A phenylalanine near the end of a helix, with leucines beside it and a charged loop close by, marked the binding site on this bacterial anti-sigma factor antagonist. The starting design was a minibinder of three helices and 90 residues. All structures and effects on binding described here were computed, and none has been tested experimentally.

Target: MQQITTGDFQVIDNCLMIRLPEEIDHHGAGIICENADKYLLREDVGNVVFDFENTRFMDSSGIGLIMGRYRKISCFGGRVYAIHVDRQIQKIFRLSGLNKIVEVLES

Starting binder: MSSSRESEEENEEIGDFLYEKSLFLIEAIIRKSGHDFSPEDRQQLRELKGNHIERAIELIFAGASFEEISEVMDESAREFDRLIRRLERR

The two are predicted to dock like this:
Amino acid sequence: MQQITTGDFQVIDNCLMIRLPEEIDHHGAGIICENADKYLLREDVGNVVFDFENTRFMDSSGIGLIMGRYRKISCFGGRVYAIHVDRQIQKIFRLSGLNKIVEVLES
Amino acid sequence: MSSSRESEEENEEIGDFLYEKSLFLIEAIIRKSGHDFSPEDRQQLRELKGNHIERAIELIFAGASFEEISEVMDESAREFDRLIRRLERR
């Protein structure tokens, strides 16, 4: 039985697109952070888009993943976006304060 | 005080990222310019960017707001652009 990799990464223009897994826990968040940073170090990548299409659950590790990427790229004028944000994820954003730093696209 | 130590480790990780990415950005700017910068000019560019990054790191460790850090980085980018244009004319 094959393990499904956590997260999918694609660079489109100056944005790193990260398709998040169904559940974001401590272990998965660490792997996503490491992989994301490899792309974000590139001179032609300045922004991050988190895609929540497949995501049903996120704990504090997921909040840290998003906040940590914001802190790194904002020093270079980068922005953090989120797409496919449902009502449950939106509530987590409000409670954690991520709504102040993440620009939610597409209602 | 484990929270304080974790914050210092995070700030150090952010600083390492800022420094490493800045090196890639400088090399990309030099490459895209097509200008044959002397070794001295390249060093001047690195020193200016390094000073900007150290200033940003100091703000991070001081707990400055994201708005304050962003303003400093914007101003640093303009200063860097001015130096690049000046060196390209030599």

The binder's first helix lay across the target's Leu40, Leu41, Lys72 and Phe76, while its third met Tyr70, Arg71 and Cys75. Each variant was made from, and compared with, the best binder so far, called the parent sequence.

## Variant 1

With glutamate 6 to methionine, isoleucine 14 to leucine and alanine 77 to arginine, the estimated affinity was higher than that of the parent sequence. Met6 packed against the target's Arg71, where glutamate had made no steady contact, and Leu14 extended its position's reach from Arg71 to Lys72. Arg77 only grazed the target's Cys75 and Phe76. The binder's Glu10 and Asn11 lost their polar links to Arg71, so packing on the aliphatic stems of the basic residues may have been worth more. All three replacements were kept.

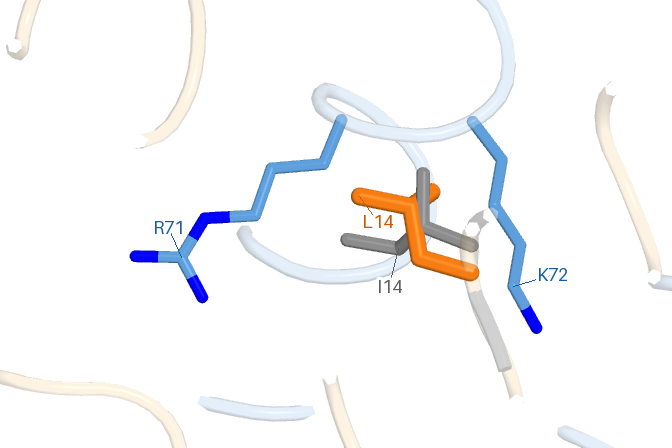
Isoleucine 14 to leucine beside the target's Arg71 and Lys72, with the old side chain gray, the new one orange and target residues blue. Dashes in these pictures mark polar contacts in a single prediction; only those that persist from model to model count as bonds in the text.

## Variant 2

Introducing glutamate 20 to phenylalanine and lysine 21 to histidine severely compromised predicted affinity. No reliable complex emerged. Glu20 had rested on the target's Leu41, while Lys21 had hydrogen-bonded to the backbone of Leu40, Arg42 and Val45 and packed on Leu41 and Phe76. Histidine was probably too short to do the same, though either replacement could have been responsible.

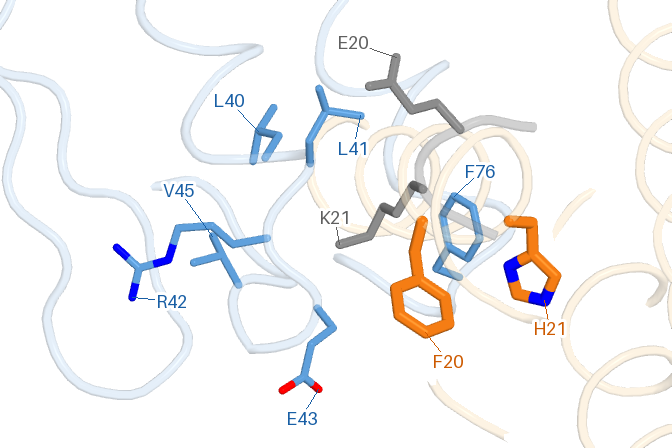
Lysine 21 to histidine and glutamate 20 to phenylalanine, laid onto the earlier pose near the target's Leu40, Leu41, Arg42 and Val45.

## Variant 3

The pairing of leucine 14 to valine and isoleucine 69 to threonine was predicted to underperform the parent sequence by a wide margin. Val14 kept the target's Lys72 but lost Arg71, and Thr69 scarcely reached Cys75, on which isoleucine had packed. Both side chains had shrunk, which likely loosened the hydrophobic fit.

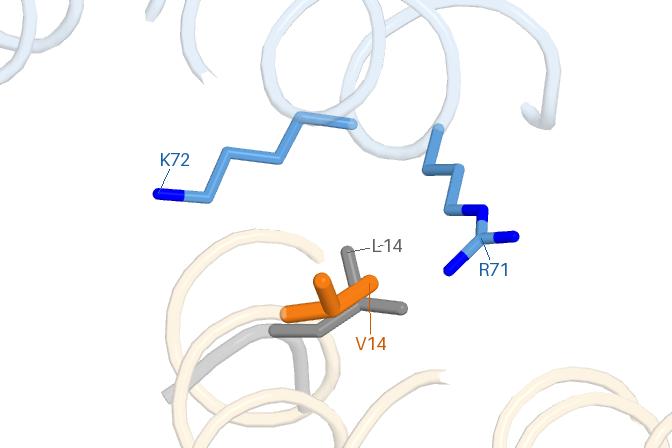
Leucine 14 to valine beside the target's Arg71 and Lys72.

## Variant 4

The variant with lysine 21 to arginine and methionine 73 to phenylalanine probably bound much worse, going by the models. Arg21 still hydrogen-bonded to the target backbone at Leu40 and Val45, but lost Arg42 and the packing on Leu41. Phe73 met the target's Cys75 as methionine had. The pose shifted, breaking the salt bridge from the binder's Glu13 to Lys72. A broad guanidinium may not have fitted where lysine's compact amine did.

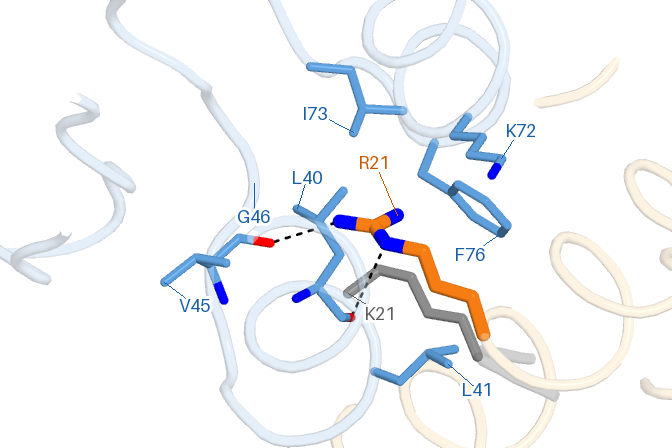
Lysine 21 to arginine among the target's Leu40, Leu41, Val45 and Phe76.

## Variant 5

For glutamate 13 to aspartate with alanine 28 to histidine, the affinity estimate rose above that of the parent sequence. Asp13 preserved both the salt bridge to the target's Lys72 and the like-charge approach to Asp37. Whereas alanine had touched the target's Glu43, His28 packed on and hydrogen-bonded to Asp44, a plausible benefit of a larger, polar side chain facing an acidic loop. The pose also shifted, bringing the binder's Phe17 against Phe76. Both replacements were carried forward.

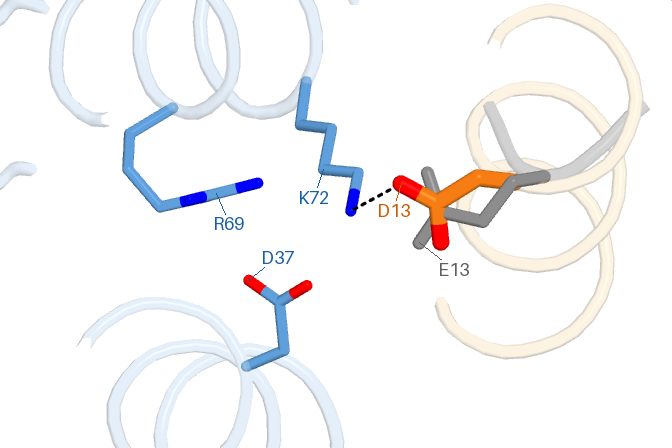
Glutamate 13 to aspartate near the target's Asp37, Arg69 and Lys72.

## Variant 6

Together, lysine 21 to phenylalanine, serine 22 to tyrosine and arginine 77 to histidine sharply reduced computed affinity. The binder could not be placed with confidence. A phenyl ring could not supply Lys21's hydrogen bonds, and Tyr22 added bulk where serine had just brushed the target's Phe76. Also gone was Arg77, which by now packed on Phe76 and hydrogen-bonded to the target backbone at Cys75.

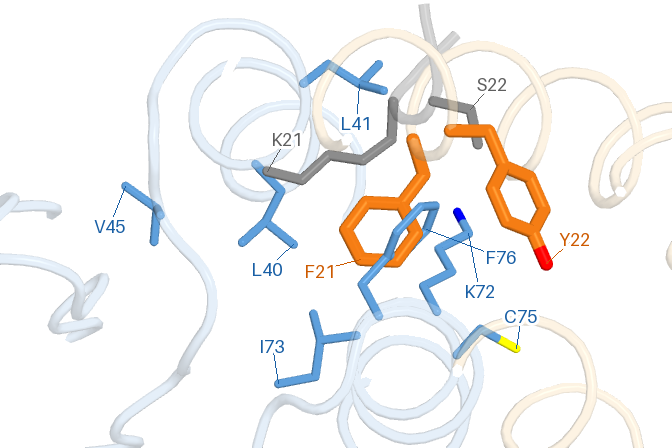
Lysine 21 to phenylalanine and serine 22 to tyrosine, laid onto the earlier pose near the target's Leu40, Val45 and Phe76.

## Variant 7

The set of aspartate 13 to serine, leucine 18 to glutamine and phenylalanine 24 to valine fell far behind the parent sequence in the predictions. Ser13 gave up the salt bridge to the target's Lys72, and Val24 touched only Glu43, where phenylalanine had spanned Arg42 to Asp44. Gln18 stayed on the target's Cys75 and Phe76 and gained a hydrogen bond to the Arg71 backbone, but put an amide on a nonpolar patch. The pose moved, and the binder's Phe17 left Phe76.

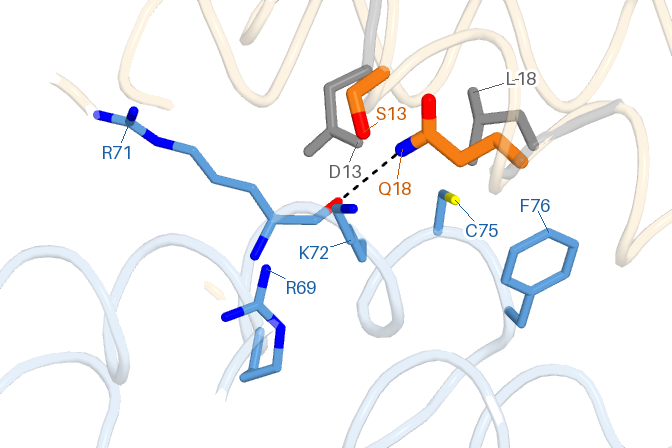
Leucine 18 to glutamine and aspartate 13 to serine beside the target's Arg71, Lys72, Cys75 and Phe76.

## Variant 8

With serine 3 to glycine and lysine 21 to glutamine, binding was expected to be much weaker. The modeling found no dependable pose. Ser3 had hardly touched the target's Arg71, making Lys21 the likelier loss. Glutamine can donate hydrogen bonds, but is shorter and lacks the positive charge that suits a cluster of backbone carbonyls.

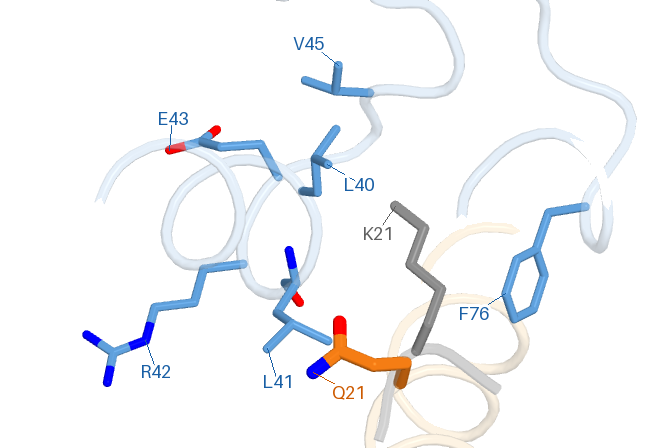
Lysine 21 to glutamine, laid onto the earlier pose by the target's Leu40, Arg42, Glu43 and Val45.

## Variant 9

The variant carrying aspartate 13 to asparagine and phenylalanine 66 to histidine had an estimated affinity close to that of the parent sequence. Asn13 traded the salt bridge to the target's Lys72 for a hydrogen bond and removed the like charge near Asp37. His66 kept the target's Arg71, lost Tyr70 and Cys75, and hydrogen-bonded to Ser74. These exchanges may have balanced out, and neither replacement was adopted.

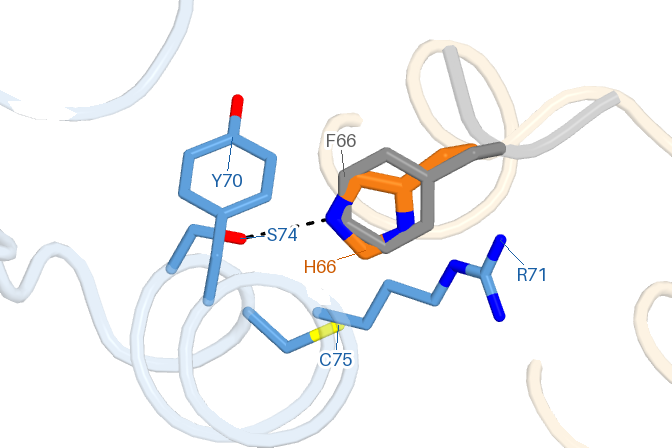
Phenylalanine 66 to histidine beside the target's Tyr70, Arg71, Ser74 and Cys75.

## Variant 10

Introducing aspartate 13 to serine and phenylalanine 17 to methionine greatly lowered modeled affinity. The binder took a different pose, with Met17 on the target's Cys15, Tyr81 and Leu105, and Ser13 skimming its C-terminus. Phe17 had bridged the target's Leu40, Leu41, Lys72 and Phe76. Losing that ring along with the neighboring salt bridge may have left too little to hold the original site.

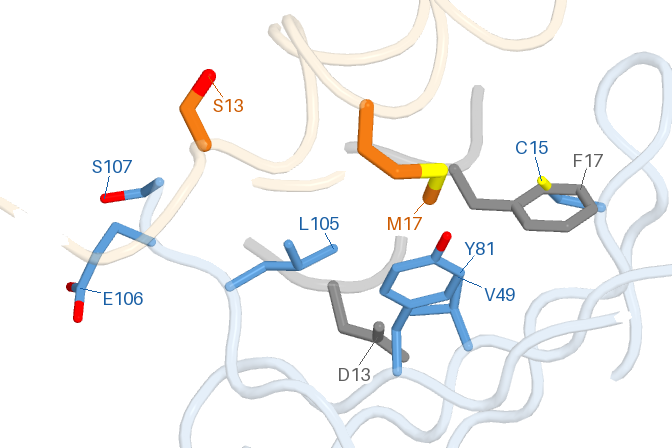
Phenylalanine 17 to methionine and aspartate 13 to serine, with the old binder laid onto the new pose near the target's Cys15, Tyr81 and Leu105.

## Variant 11

Combining lysine 21 to valine, phenylalanine 24 to arginine and arginine 77 to valine was computed to leave the binder well short of the parent sequence. No trustworthy arrangement was found. The valines could not replace the hydrogen bonds from Lys21 and Arg77 to the target backbone, and Arg24 removed the ring that had covered the target's Arg42, Glu43 and Asp44.

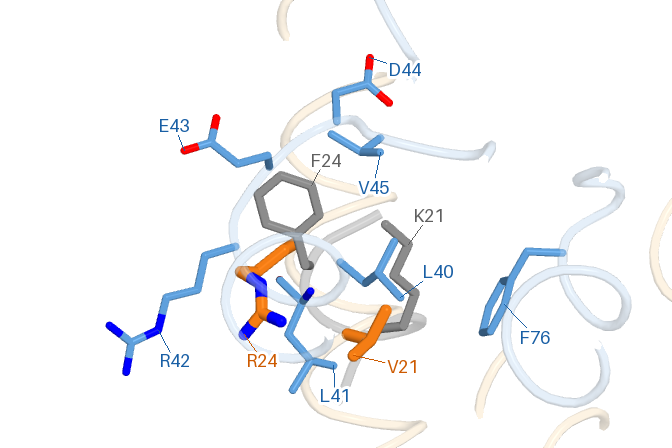
Lysine 21 to valine and phenylalanine 24 to arginine, laid onto the earlier pose along the target's Leu40 to Val45.

## Variant 12

The variant with lysine 49 to phenylalanine and serine 70 to leucine probably bound better, according to the models. Position 49 made no steady target contact before or after. Leu70 packed on the target's Ser74 and Cys75, which serine had not engaged. That added nonpolar contact was the more obvious explanation, although Phe49 could have acted through the binder's fold. The binder's His28 lost its hydrogen bond to Asp44 but gained packing on Glu43. Both replacements entered the parent sequence.

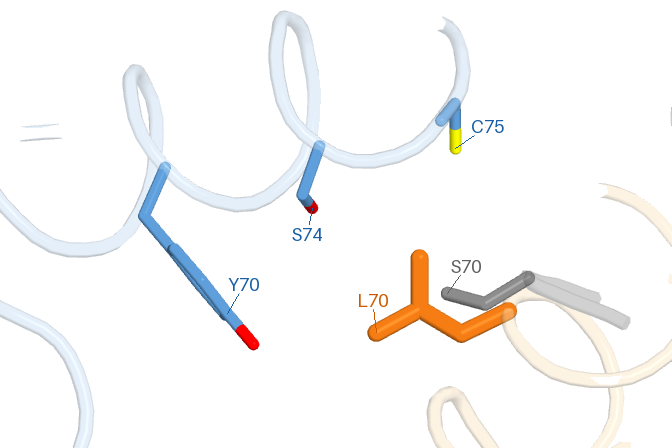
Serine 70 to leucine beside the target's Tyr70, Ser74 and Cys75.

## Variant 13

Estimated affinity dropped with methionine 6 to threonine and isoleucine 53 to methionine. Thr6 no longer held the target's Arg71, and Met53 made only glancing contact with Phe76, against which isoleucine had packed. The binder's Phe24 and Phe66 also came off Glu43 and Cys75 respectively, suggesting a generally looser fit.

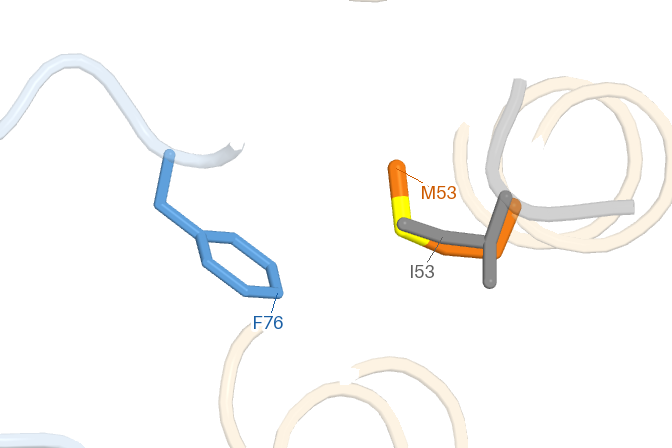
Isoleucine 53 to methionine next to the target's Phe76.

## Variant 14

Introduced together, isoleucine 69 to phenylalanine and leucine 70 to methionine gave a much poorer predicted affinity. Phe69 packed on the target's Cys75, which isoleucine had by now only grazed, while Met70 kept Ser74 but lost Cys75. The binder's Phe66 also left Cys75, and its Phe17 left Phe76. The new ring may have crowded out better-fitting neighbors.

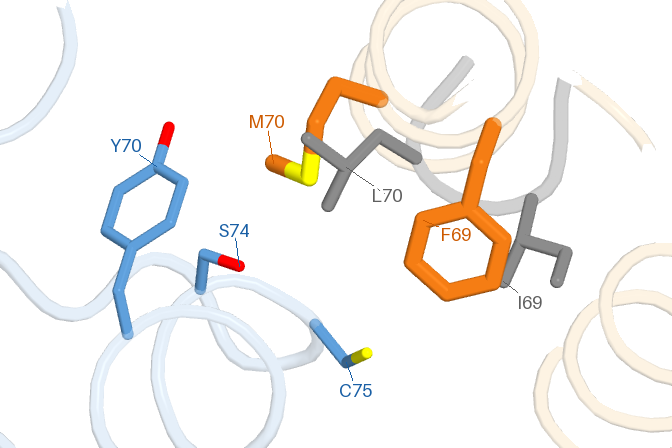
Leucine 70 to methionine and isoleucine 69 to phenylalanine around the target's Tyr70, Ser74 and Cys75.

## Variant 15

Methionine 1 to serine with aspartate 41 to glutamate roughly matched the parent sequence in the calculations. Neither binder position had a steady contact with the target in either form, and the parent sequence was retained.

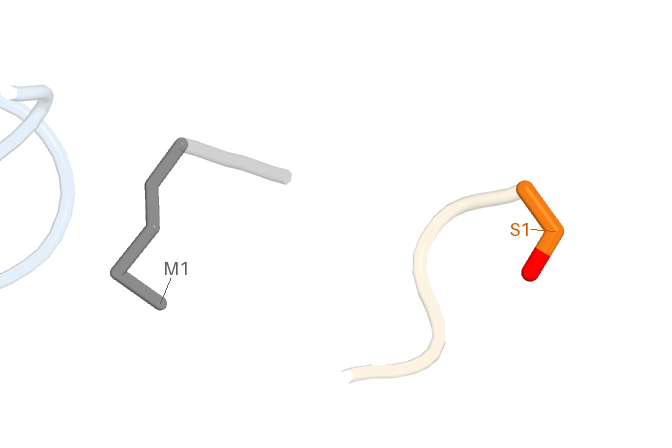
Methionine 1 to serine, with the old binder laid onto the new pose and no target residue close enough to draw.

## Variant 16

The variant with methionine 1 to leucine, lysine 21 to valine and arginine 77 to alanine was expected to bind far worse. Its placement was too uncertain to interpret. Position 1 had been outside the interface, so the likelier cause was removing Lys21 and Arg77, which had both packed on the target's Phe76 and hydrogen-bonded to its backbone.

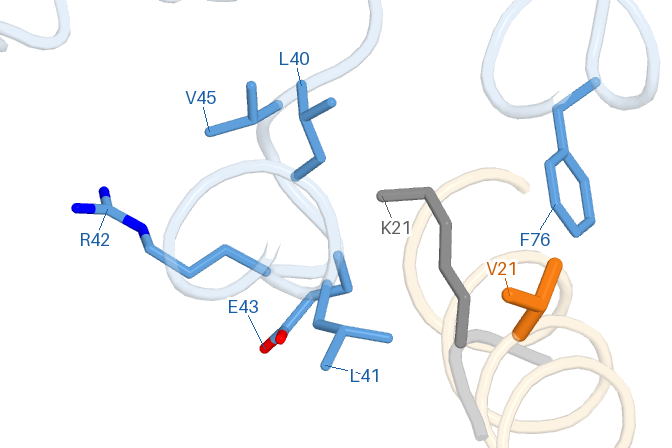
Lysine 21 to valine, laid onto the earlier pose near the target's Leu40, Arg42, Val45 and Phe76.

## Variant 17

With leucine 18 to glutamate, glutamate 20 to isoleucine and isoleucine 53 to leucine, estimated affinity lay far below that of the parent sequence. No convincing complex formed. Leu18 had covered the target's Cys75 and Phe76, and burying a carboxylate there would likely be costly. The other replacements could have contributed, since Ile53 had also packed on Phe76 and Glu20 had brushed Leu41.

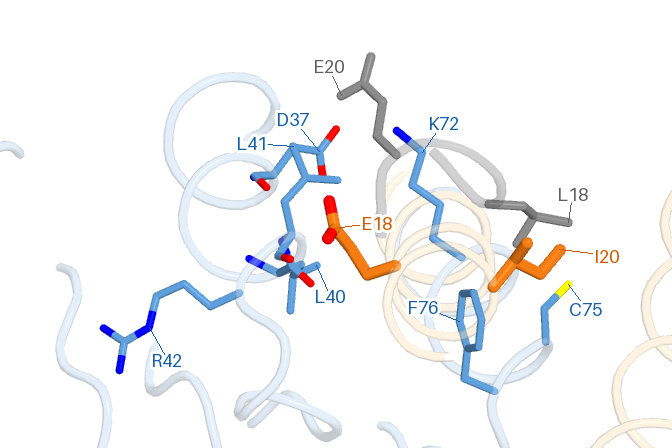
Leucine 18 to glutamate and glutamate 20 to isoleucine, laid onto the earlier pose near the target's Leu41, Cys75 and Phe76.

## Variant 18

Introducing methionine 1 to serine and isoleucine 84 to leucine conserved predicted affinity. Neither the old nor the new side chains engaged the target steadily, and the replacements were not kept.

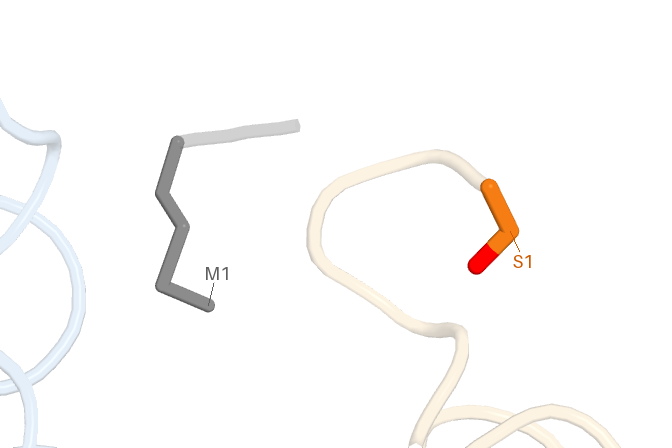
Methionine 1 to serine, with the old binder laid onto the new pose and no target residue within drawing distance.

## Variant 19

Leucine 25 to valine with histidine 28 to glycine underperformed the parent sequence in the models. Val25 still met the target's Glu43 and Phe76, but Gly28 lost histidine's packing on Asp44 and scarcely touched Glu43. The binder's Ile53 also slipped off Phe76. Thinner coverage probably mattered, and glycine may have destabilized the helix.

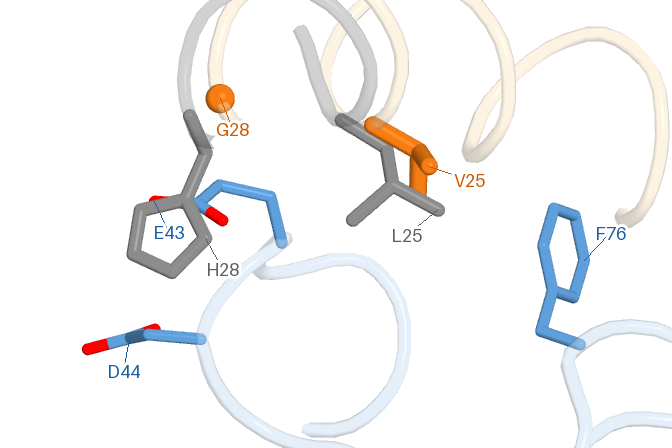
Leucine 25 to valine and histidine 28 to glycine beside the target's Glu43, Asp44 and Phe76.

## The final binder

The best design was variant 12, which carried Met6, Asp13, Leu14, His28, Phe49, Leu70 and Arg77 as replacements. It was predicted to bind far better than the starting design, with a confidently modeled interface.

Final binder: MSSSRMSEEENEDLGDFLYEKSLFLIEHIIRKSGHDFSPEDRQQLRELFGNHIERAIELIFAGASFEEILEVMDESRREFDRLIRRLERR

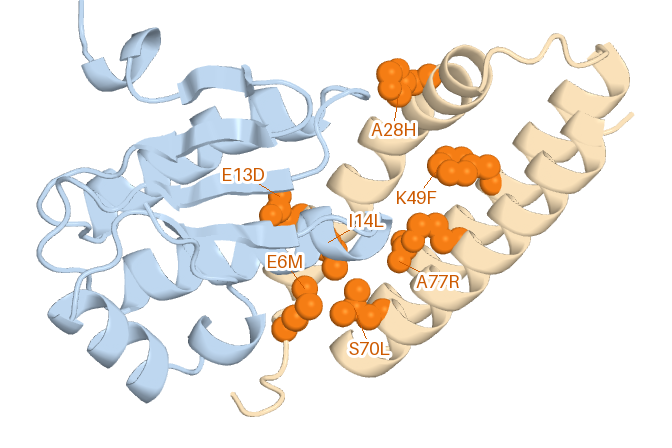
The final complex, with the target pale blue, the binder pale orange and side chains that differ from the start as orange spheres.

## What the target wanted

The predictions favored lysine at binder position 21, with its stem on the target's Leu41 and Phe76 and its amine against the backbone of Leu40, Arg42 and Val45. Every variant lacking it fared far worse, even with arginine, although each had other replacements too.

They also favored a close hydrophobic enclosure of the target's Cys75 and Phe76, supplied by the binder's Phe17, Leu18, Leu25, Ile53, Phe66, Leu70 and Met73, with Arg77 adding a backbone hydrogen bond. On one flank, the binder's Met6 and Leu14 covered the target's Arg71 and Lys72, and position 13 suited an acid or amide able to reach Lys72. On the other, the binder's Phe24, His28 and Arg31 met the acidic loop at Glu43 and Asp44.

The models argued against shrinking these packing residues, putting polar or charged groups at position 18, or adding bulk beside an already covered Cys75. Since replacements always came in groups, these preferences remained inferences about individual positions.